Side-chain replacements in a minibinder against a germin-like protein

The target was a germin-like protein from Solanum.

Target sequence: MLTTYRAQHSGISLVQIDYAPYGLNPPHTHPRGTEVLTVLEGTLYVGFVLSNPGPNMKNKLFTKILHPGDVFVFPIGLIHFQFNVGKTKAVAFLWT

Starting binder sequence: NLRKTLMESLPEIEKVPDEVITENSEPGVRIRIYDLDTGTVKTYYYEPPAPPFKSKEEYKKWLREQLERILELIEELANQ

Modelled complex:
């Protein structure tokens, strides 16, 4: 079984995300790794969904507005999104 | 209850533009993945640009539509 780090020679990924004005990274999931996001430029409206165990458990959405220098953690496996609600670009880095 | 959380954010996220929004030709989201072992960079373009807004009313309508899209996608993913 190959691990999530099956490219075991490719270490931690550094990801830069550029959000155009009004750009939406729509709700999605990753099957691995807690993600740490830091905002370098602009403002981001972000959120993730907390779910209770079980098929009929209610979901709860946690949201926040991030400014340059803010750090936000997206817990492993949770549905999350980022939305540049402003008229200027936003830039974030993401560590996985 | 997810809808209420999203709609309660409106006062904080609604940044009504002072003037008519011009055409936005950039992709909505650009993602660059740096492979720190090789020094290579992969670039992905996602999501269409937002449409130009011709009025404050059009912007407000569009913003609410985006929150509805967020809700719909959350519900869709949560039901997988």
């Amino acid at each position: 079984m190959l691990t999530t780090y099956r490219a075991q020679h490719s270490g931690i990924s550094l990801v830069q995300i550029d959000y155009a004005p009004y750009g939406l990274n729509p709700p999605h999931t990753h099957p691995r790794g807690t993600e740490v996001l830091t905002v370098l430029e602009g403002t981001l409206y972000v959120g993730f969904v907390l779910s209770n165990p079980g098929p009929n458990m209610k979901n709860k959405l946690f949201t926040k507005i991030l400014h340059p220098g803010d750090v936000f953690v997206f817990p492993i496996g949770l549905i999350h999104f980022q939305f540049n609600v402003g008229k200027t670009k936003a830039v974030a880095f993401l560590w996985t | 209850n997810l809808r209420k959380t999203l709609m309660e954010s409106l006062p904080e996220i609604e940044k009504v533009p002072d003037e008519v929004i011009t055409e936005n030709s950039e992709p909505g989201v650009r993602i660059r993945i740096y492979d720190l072992d090789t020094g290579t960079v992969k670039t992905y373009y996602y999501e269409p640009p937002a449409p130009p807004f011709k009025s404050k009313e059009e912007y407000k309508k569009w913003l609410r539509e985006q929150l509805e899209r967020i809700l719909e996608l959350i519900e869709e993913l949560a039901n997988q």

Every structure and ranking here came from computational prediction, and none was measured in an assay.

The first design combined L2Y and I70E. In the binder's first helix, Leu2 touched target Asn59, Lys60 and Leu61; in its second, Ile70 lay against target Leu24, Pro27 and Phe81. The design ranked far lower than the starting incumbent, with no reliable placement on the target. Burying a charge in that nonpolar patch was probably costly, although the bulky tyrosine may have contributed.

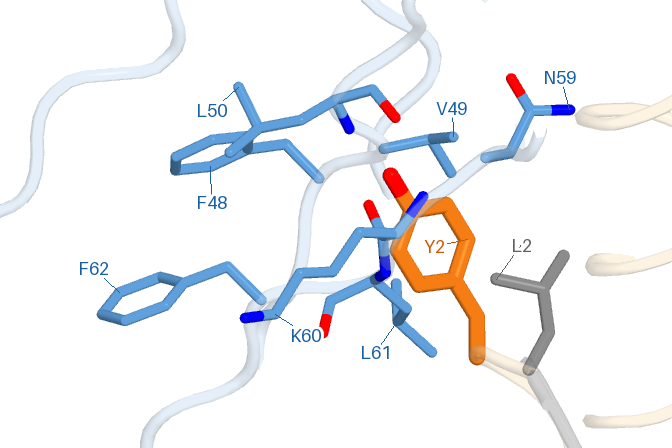
L2Y overlaid on the earlier pose near target Asn59, Lys60 and Leu61, with the old side chain gray, the new one orange and target residues blue. Each close-up shows one of several predicted models, with close polar atoms joined by dashes; only those that persist from model to model count as bonds in the text.

V29R and R30S altered the binder's first strand, where Val29 contacted target Tyr19, Gly23, Leu24 and Asn25, and Arg30 made a backbone hydrogen bond and salt bridge with target Asp18. The ranking was essentially unchanged, and the incumbent stayed. The binder shifted: Ser30 paired with target Ala20, which Arg29 only grazed, and binder Glu19 formed a salt bridge with target Lys87. Such gains may have offset the lost strand pairing.

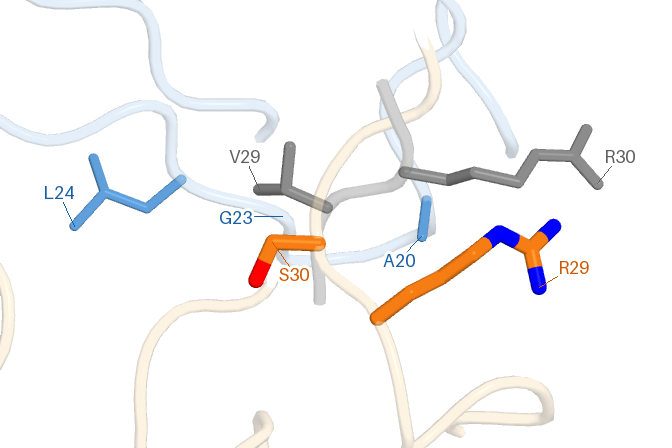
V29R and R30S near target Ala20, Gly23 and Leu24, with the old binder overlaid on the new pose.

L63W and L67W enlarged two second-helix residues. Leu63 rested on target Phe83, while Leu67 brushed Phe83 and Tyr45. This design ranked lower. Both tryptophans reached target Val85, but binder Ile13 lost Val85 and Tyr45, suggesting that the rings displaced existing packing.

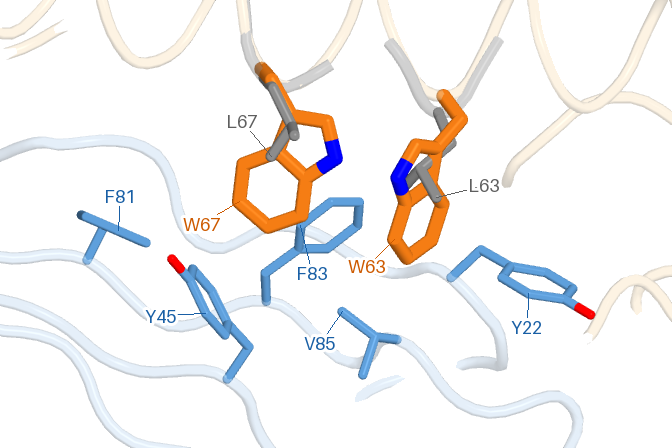
L63W and L67W near target Tyr45, Phe83 and Val85.

F53W and I74W replaced a loop residue touching target Tyr22 and a second-helix residue touching target Pro27 and Val49. The result ranked far lower. Trp53 held no lasting contact, Trp74 extended to target Leu61 and Phe81, and the binder moved, taking its Leu2 away from Leu61. The larger ring at 74 may have forced that rearrangement.

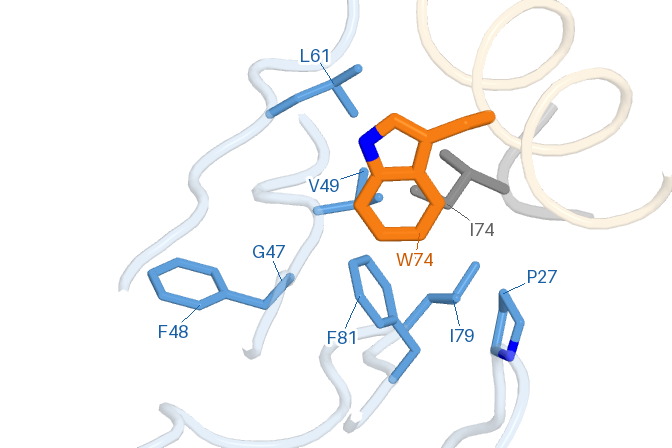
I74W among target Pro27, Val49, Leu61 and Phe81.

I33Y changed a first-strand residue lying on target Val15, and Y46I a second-strand residue with no consistent target contact. The pair ranked higher and became the incumbent. Tyr33 kept Val15, while Ile46 met target Asn25 and Pro26. Binder Asp18 gained a salt bridge to target Lys87, though binder Tyr34 lost its pairing with target Leu14. The compact isoleucine plausibly fitted better, but neither replacement was tested alone.

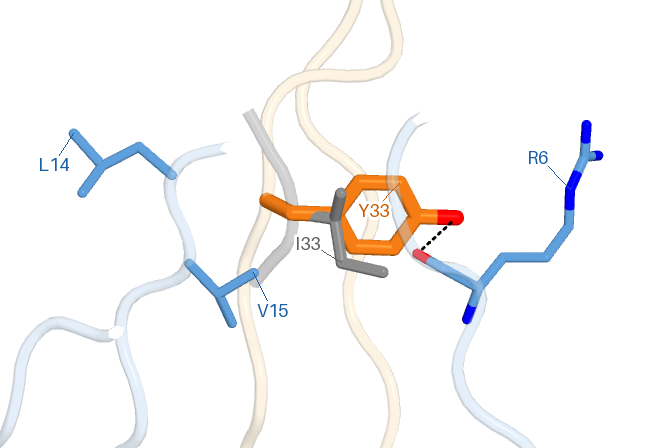
I33Y beside target Arg6, Leu14 and Val15.

In the design with L6F and E19A, the original first-helix Leu6 sat against target Tyr45 and Leu61, and loop residue Glu19 grazed target Lys87. It ranked far below the incumbent, and its docking was uncertain. Crowding by the phenyl ring or removal of a charge near the lysine could have been responsible.

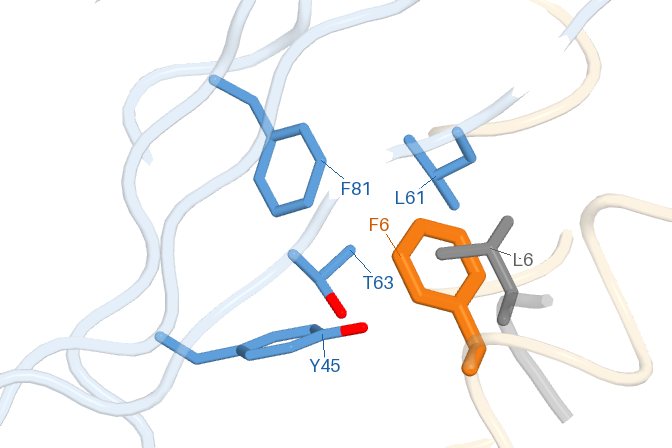
L6F near target Tyr45, Leu61 and Phe81.

V20I lengthened a loop residue that lightly touched target Tyr22, and I70T changed the isoleucine on target Leu24, Pro27 and Phe81. This pair also ranked far lower, without a dependable pose. Threonine is branched like isoleucine but smaller and polar, so it probably covered the greasy patch poorly.

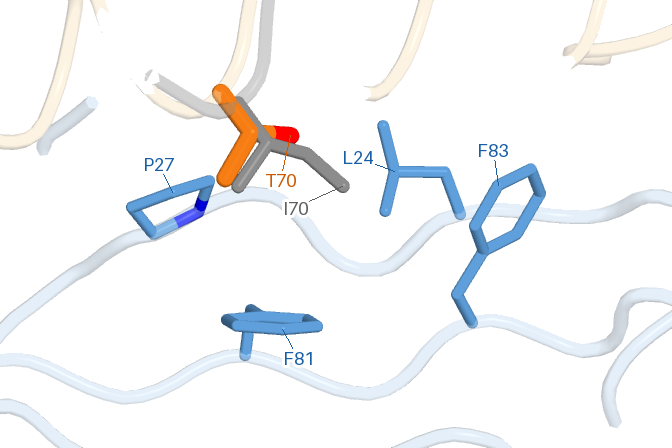
I70T overlaid on the earlier pose near target Leu24, Pro27 and Phe81.

L2V and E19D shortened the leucine on target Asn59, Lys60 and Leu61 and the glutamate at the edge of target Lys87. The design ranked higher and took over as incumbent. Val2 retained Asn59 and Leu61, and Asp19 formed a salt bridge with Lys87. The shorter acid may have positioned its charge better, though the valine's share was unresolved.

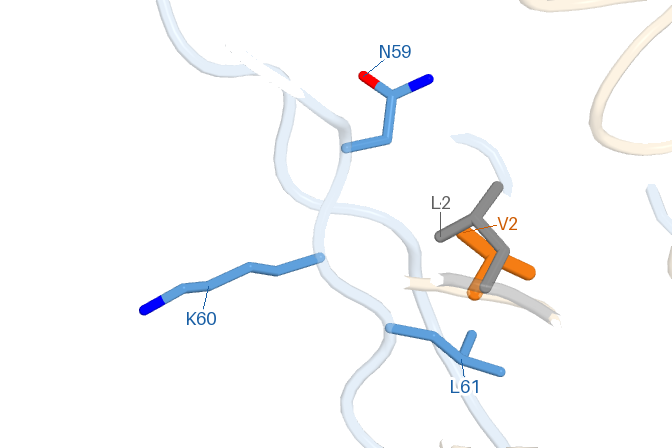
L2V beside target Asn59, Lys60 and Leu61.

P17N replaced a loop proline resting on target Lys87, and G28A a first-strand glycine whose backbone bonded to target Ala20. Together they ranked higher, giving a new incumbent. Ala28 preserved the backbone bond, while Asn17 touched target Gly86 and Lys87 and hydrogen-bonded to the backbone of Val85 and Lys87. Asparagine can donate hydrogen bonds where proline cannot, a likely advantage here, although alanine might also have steadied the strand.

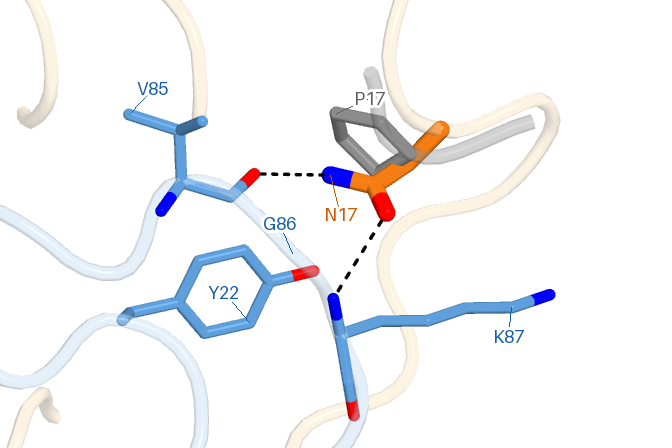
P17N beside target Val85, Gly86 and Lys87.

D18W and R30L each removed a salt-bridging residue: binder Asp18 had paired with target Lys87, and binder Arg30 with target Asp18. The design ranked far lower. Leu30 kept its backbone bond and packing, but Trp18 scarcely met the lysine, and binder Asp19 lost its bridge too. The loss of complementary charges was the likely cause.

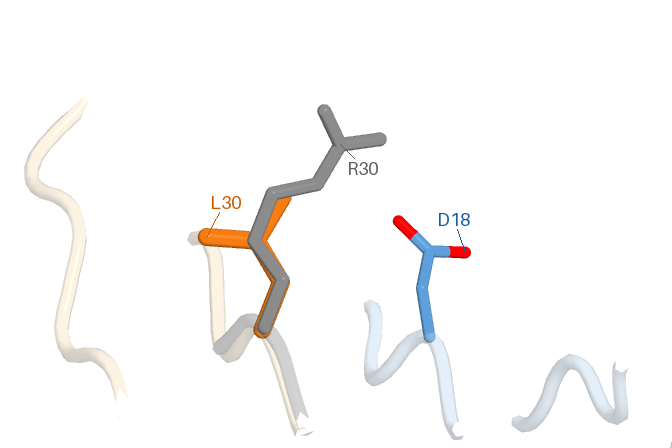
R30L opposite target Asp18.

L6F returned with I13A, both in the first helix. Leu6 had contacted target Tyr45 and Leu61, and Ile13 target Tyr45 and Val85. The combination ranked far lower. Phe6 exchanged Leu61 for target Phe81, Ala13 only skimmed Val85, and binder Val16 lost target Thr43. Enlarging one side chain apparently did not make up for trimming the other.

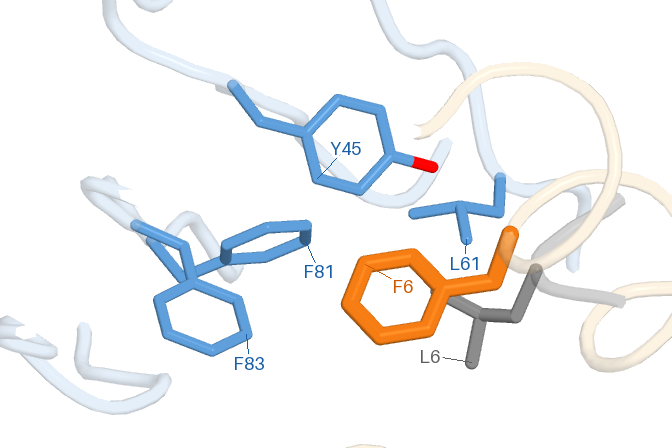
L6F among target Tyr45, Leu61, Phe81 and Phe83.

R32E and Y59A replaced a strand arginine, bonded to target Gln16 through both backbone and side chain, and a second-helix tyrosine lying on target Tyr22. This design fell far lower in rank. Glu32 kept only the backbone bond, Ala59 made no stable contact, and binder Asn17 turned from the target's Val85 loop to Tyr22. Repulsion between Glu32 and nearby target Asp18 may have compounded the lost aromatic packing.

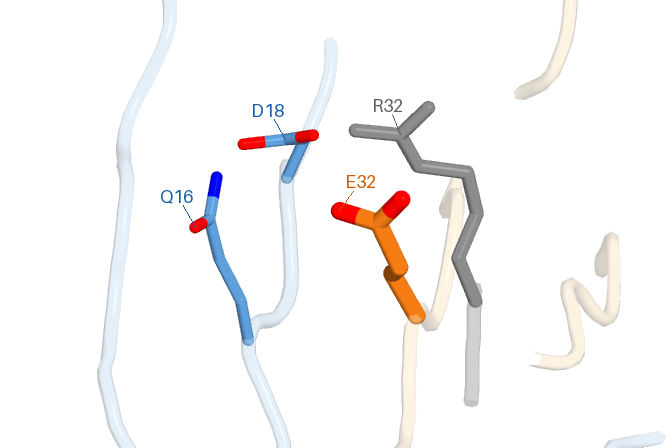
R32E near target Gln16 and Asp18.

F53E and I74Y revisited the phenylalanine on target Tyr22 and the isoleucine on target Pro27 and Val49. They ranked lower. Tyr74 kept both partners, reached target Ile79 and hydrogen-bonded to target Asn59, but Glu53 and binder Ala50 no longer held Tyr22. Reduced cover of that ring may have outweighed the gains.

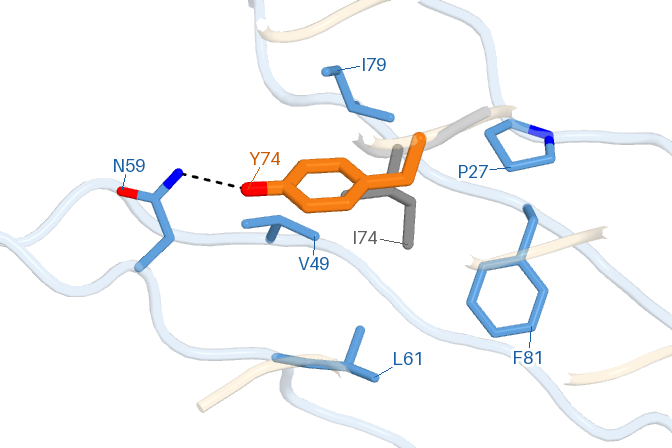
I74Y near target Pro27, Val49, Asn59 and Ile79.

I13M changed the isoleucine on target Tyr45 and Val85, and R69M a second-helix arginine that brushed target Leu24. The design ranked far lower and had no trustworthy docked structure. Flexible methionine may have replaced branched isoleucine poorly, but there were no contacts to test that explanation.

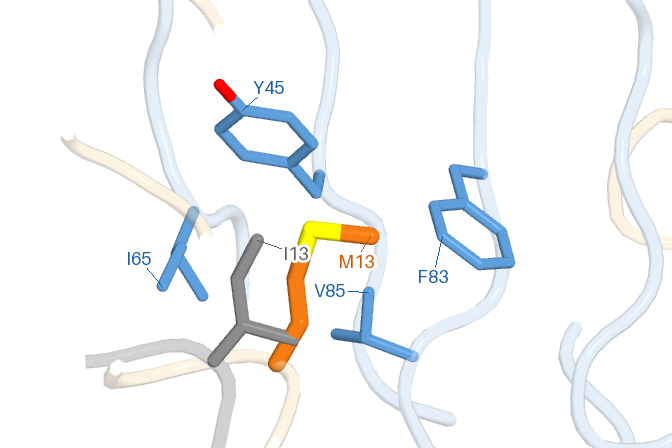
I13M overlaid on the earlier pose near target Tyr45 and Val85.

N1D altered the binder's terminal residue, marginally in touch with target Asn59, while I46G removed the side chain on target Asn25 and Pro26. A lower ranking followed. Asp1 remained peripheral and Gly46 made no lasting contact. Glycine probably cost both packing and strand rigidity.

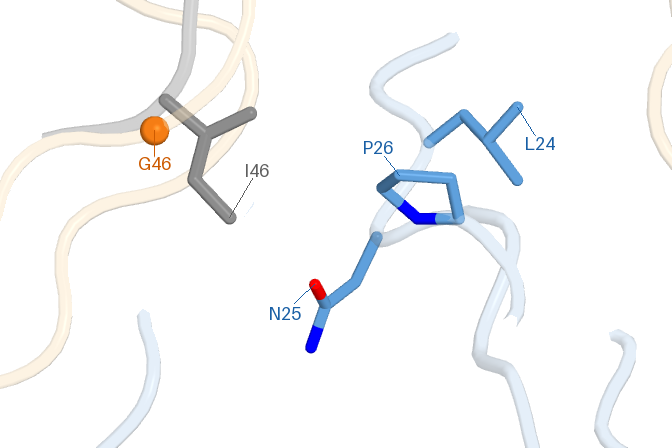
I46G near target Leu24, Asn25 and Pro26.

E12D shortened a first-helix glutamate that grazed target Ile65, and N17L replaced the asparagine bonded to the backbone of target Val85 and Lys87. The design ranked far lower. Neither new residue held the target, and binder Asp19 lost its bridge to Lys87. Leucine's side chain cannot hydrogen-bond, which probably released this loop.

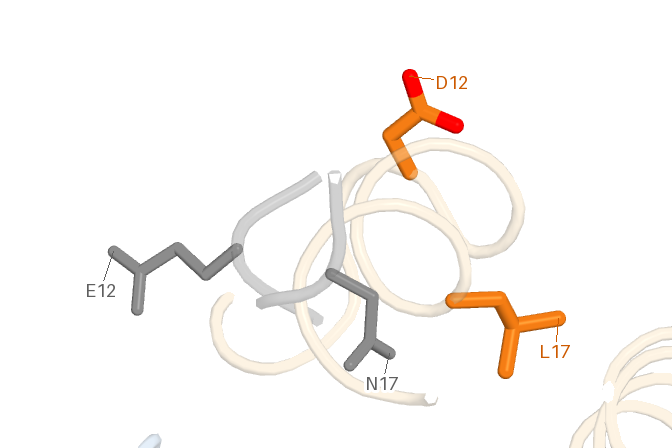
N17L and E12D, with the old binder overlaid on the new pose and no target residue near enough to draw.

V20L and L36V changed loop residues, the former barely reaching target Tyr22 and the latter without a regular partner. The design ranked lower. Its contacts were essentially the same and did not explain the decline.

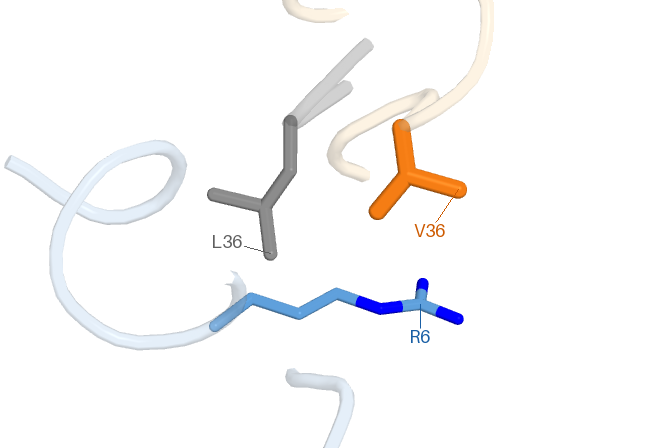
L36V near target Arg6.

S9M replaced a first-helix serine hydrogen-bonded to target Tyr45, and I70W the isoleucine on target Leu24, Pro27 and Phe81. The pair ranked far lower, and the binder could not be placed with confidence. Methionine lacks serine's hydroxyl, and tryptophan may have overfilled its site. With the earlier glutamate and threonine, this suggested that position 70 needed the right size as well as nonpolar character.

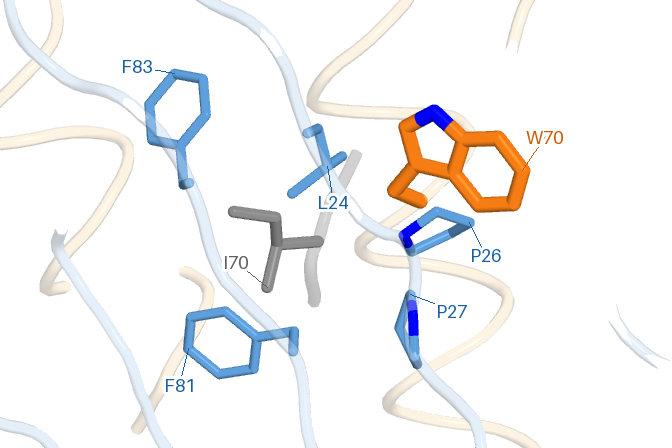
I70W overlaid on the earlier pose near target Leu24, Pro27 and Phe81.

N17G removed the side chain at the target's Val85 to Lys87 loop, and Y34W enlarged a strand residue just touching target Leu14. The design ranked lower. Gly17 made a backbone bond to Val85 but lost Gly86 and Lys87, while Trp34 paired with the Leu14 backbone. These bonds apparently did not compensate for the asparagine.

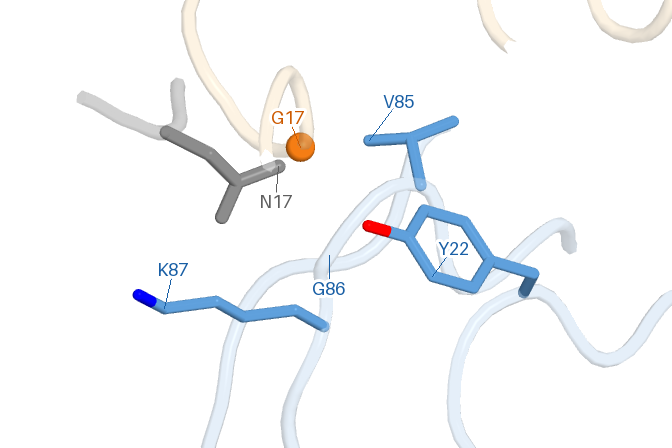
N17G beside target Val85, Gly86 and Lys87.

The best design overall carried L2V, P17N, E19D, G28A, I33Y and Y46I. It ranked far higher than the start, with a confidently predicted interface.

Final binder sequence: NVRKTLMESLPEIEKVNDDVITENSEPAVRIRYYDLDTGTVKTYYIEPPAPPFKSKEEYKKWLREQLERILELIEELANQ

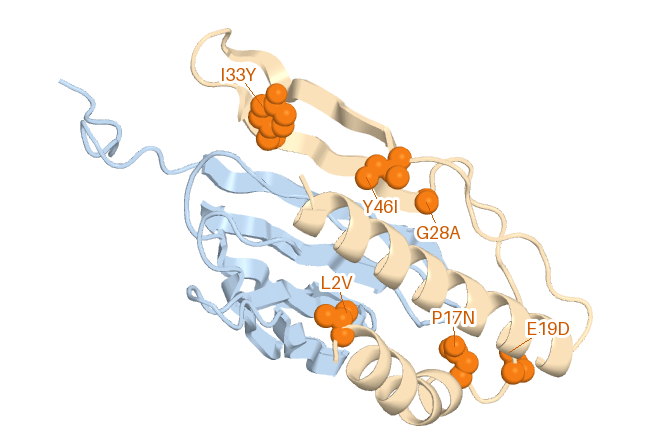
The final complex, with the target pale blue, the binder pale orange and side chains differing from the start as orange spheres.

The predictions favored medium-sized aliphatic residues on this target's nonpolar surfaces: binder Leu6 and Ile13 around target Tyr45, Ile70 on target Leu24, Pro27 and Phe81, Ile74 on target Pro27 and Val49, and Ile46 on target Asn25 and Pro26. Valine sufficed at binder position 2, Ser9 supplied a hydroxyl to target Tyr45, and aromatic Phe53 and Tyr59 covered target Tyr22.

The favored polar contacts were binder Asn17 against the backbone of target Val85 and Lys87, acids at binder positions 18 and 19 facing that lysine, and a paired strand presenting Arg30 and Arg32 to target Asp18 and Gln16. Because replacements came in pairs, individual contributions remained inferences, and one shifted pose tolerated losing Arg30. On the whole, the predictions argued against larger rings in occupied sites, polar residues at binder position 70, trimming its positions 13 and 46, and giving up the hydrogen bonds and charges around target Lys87.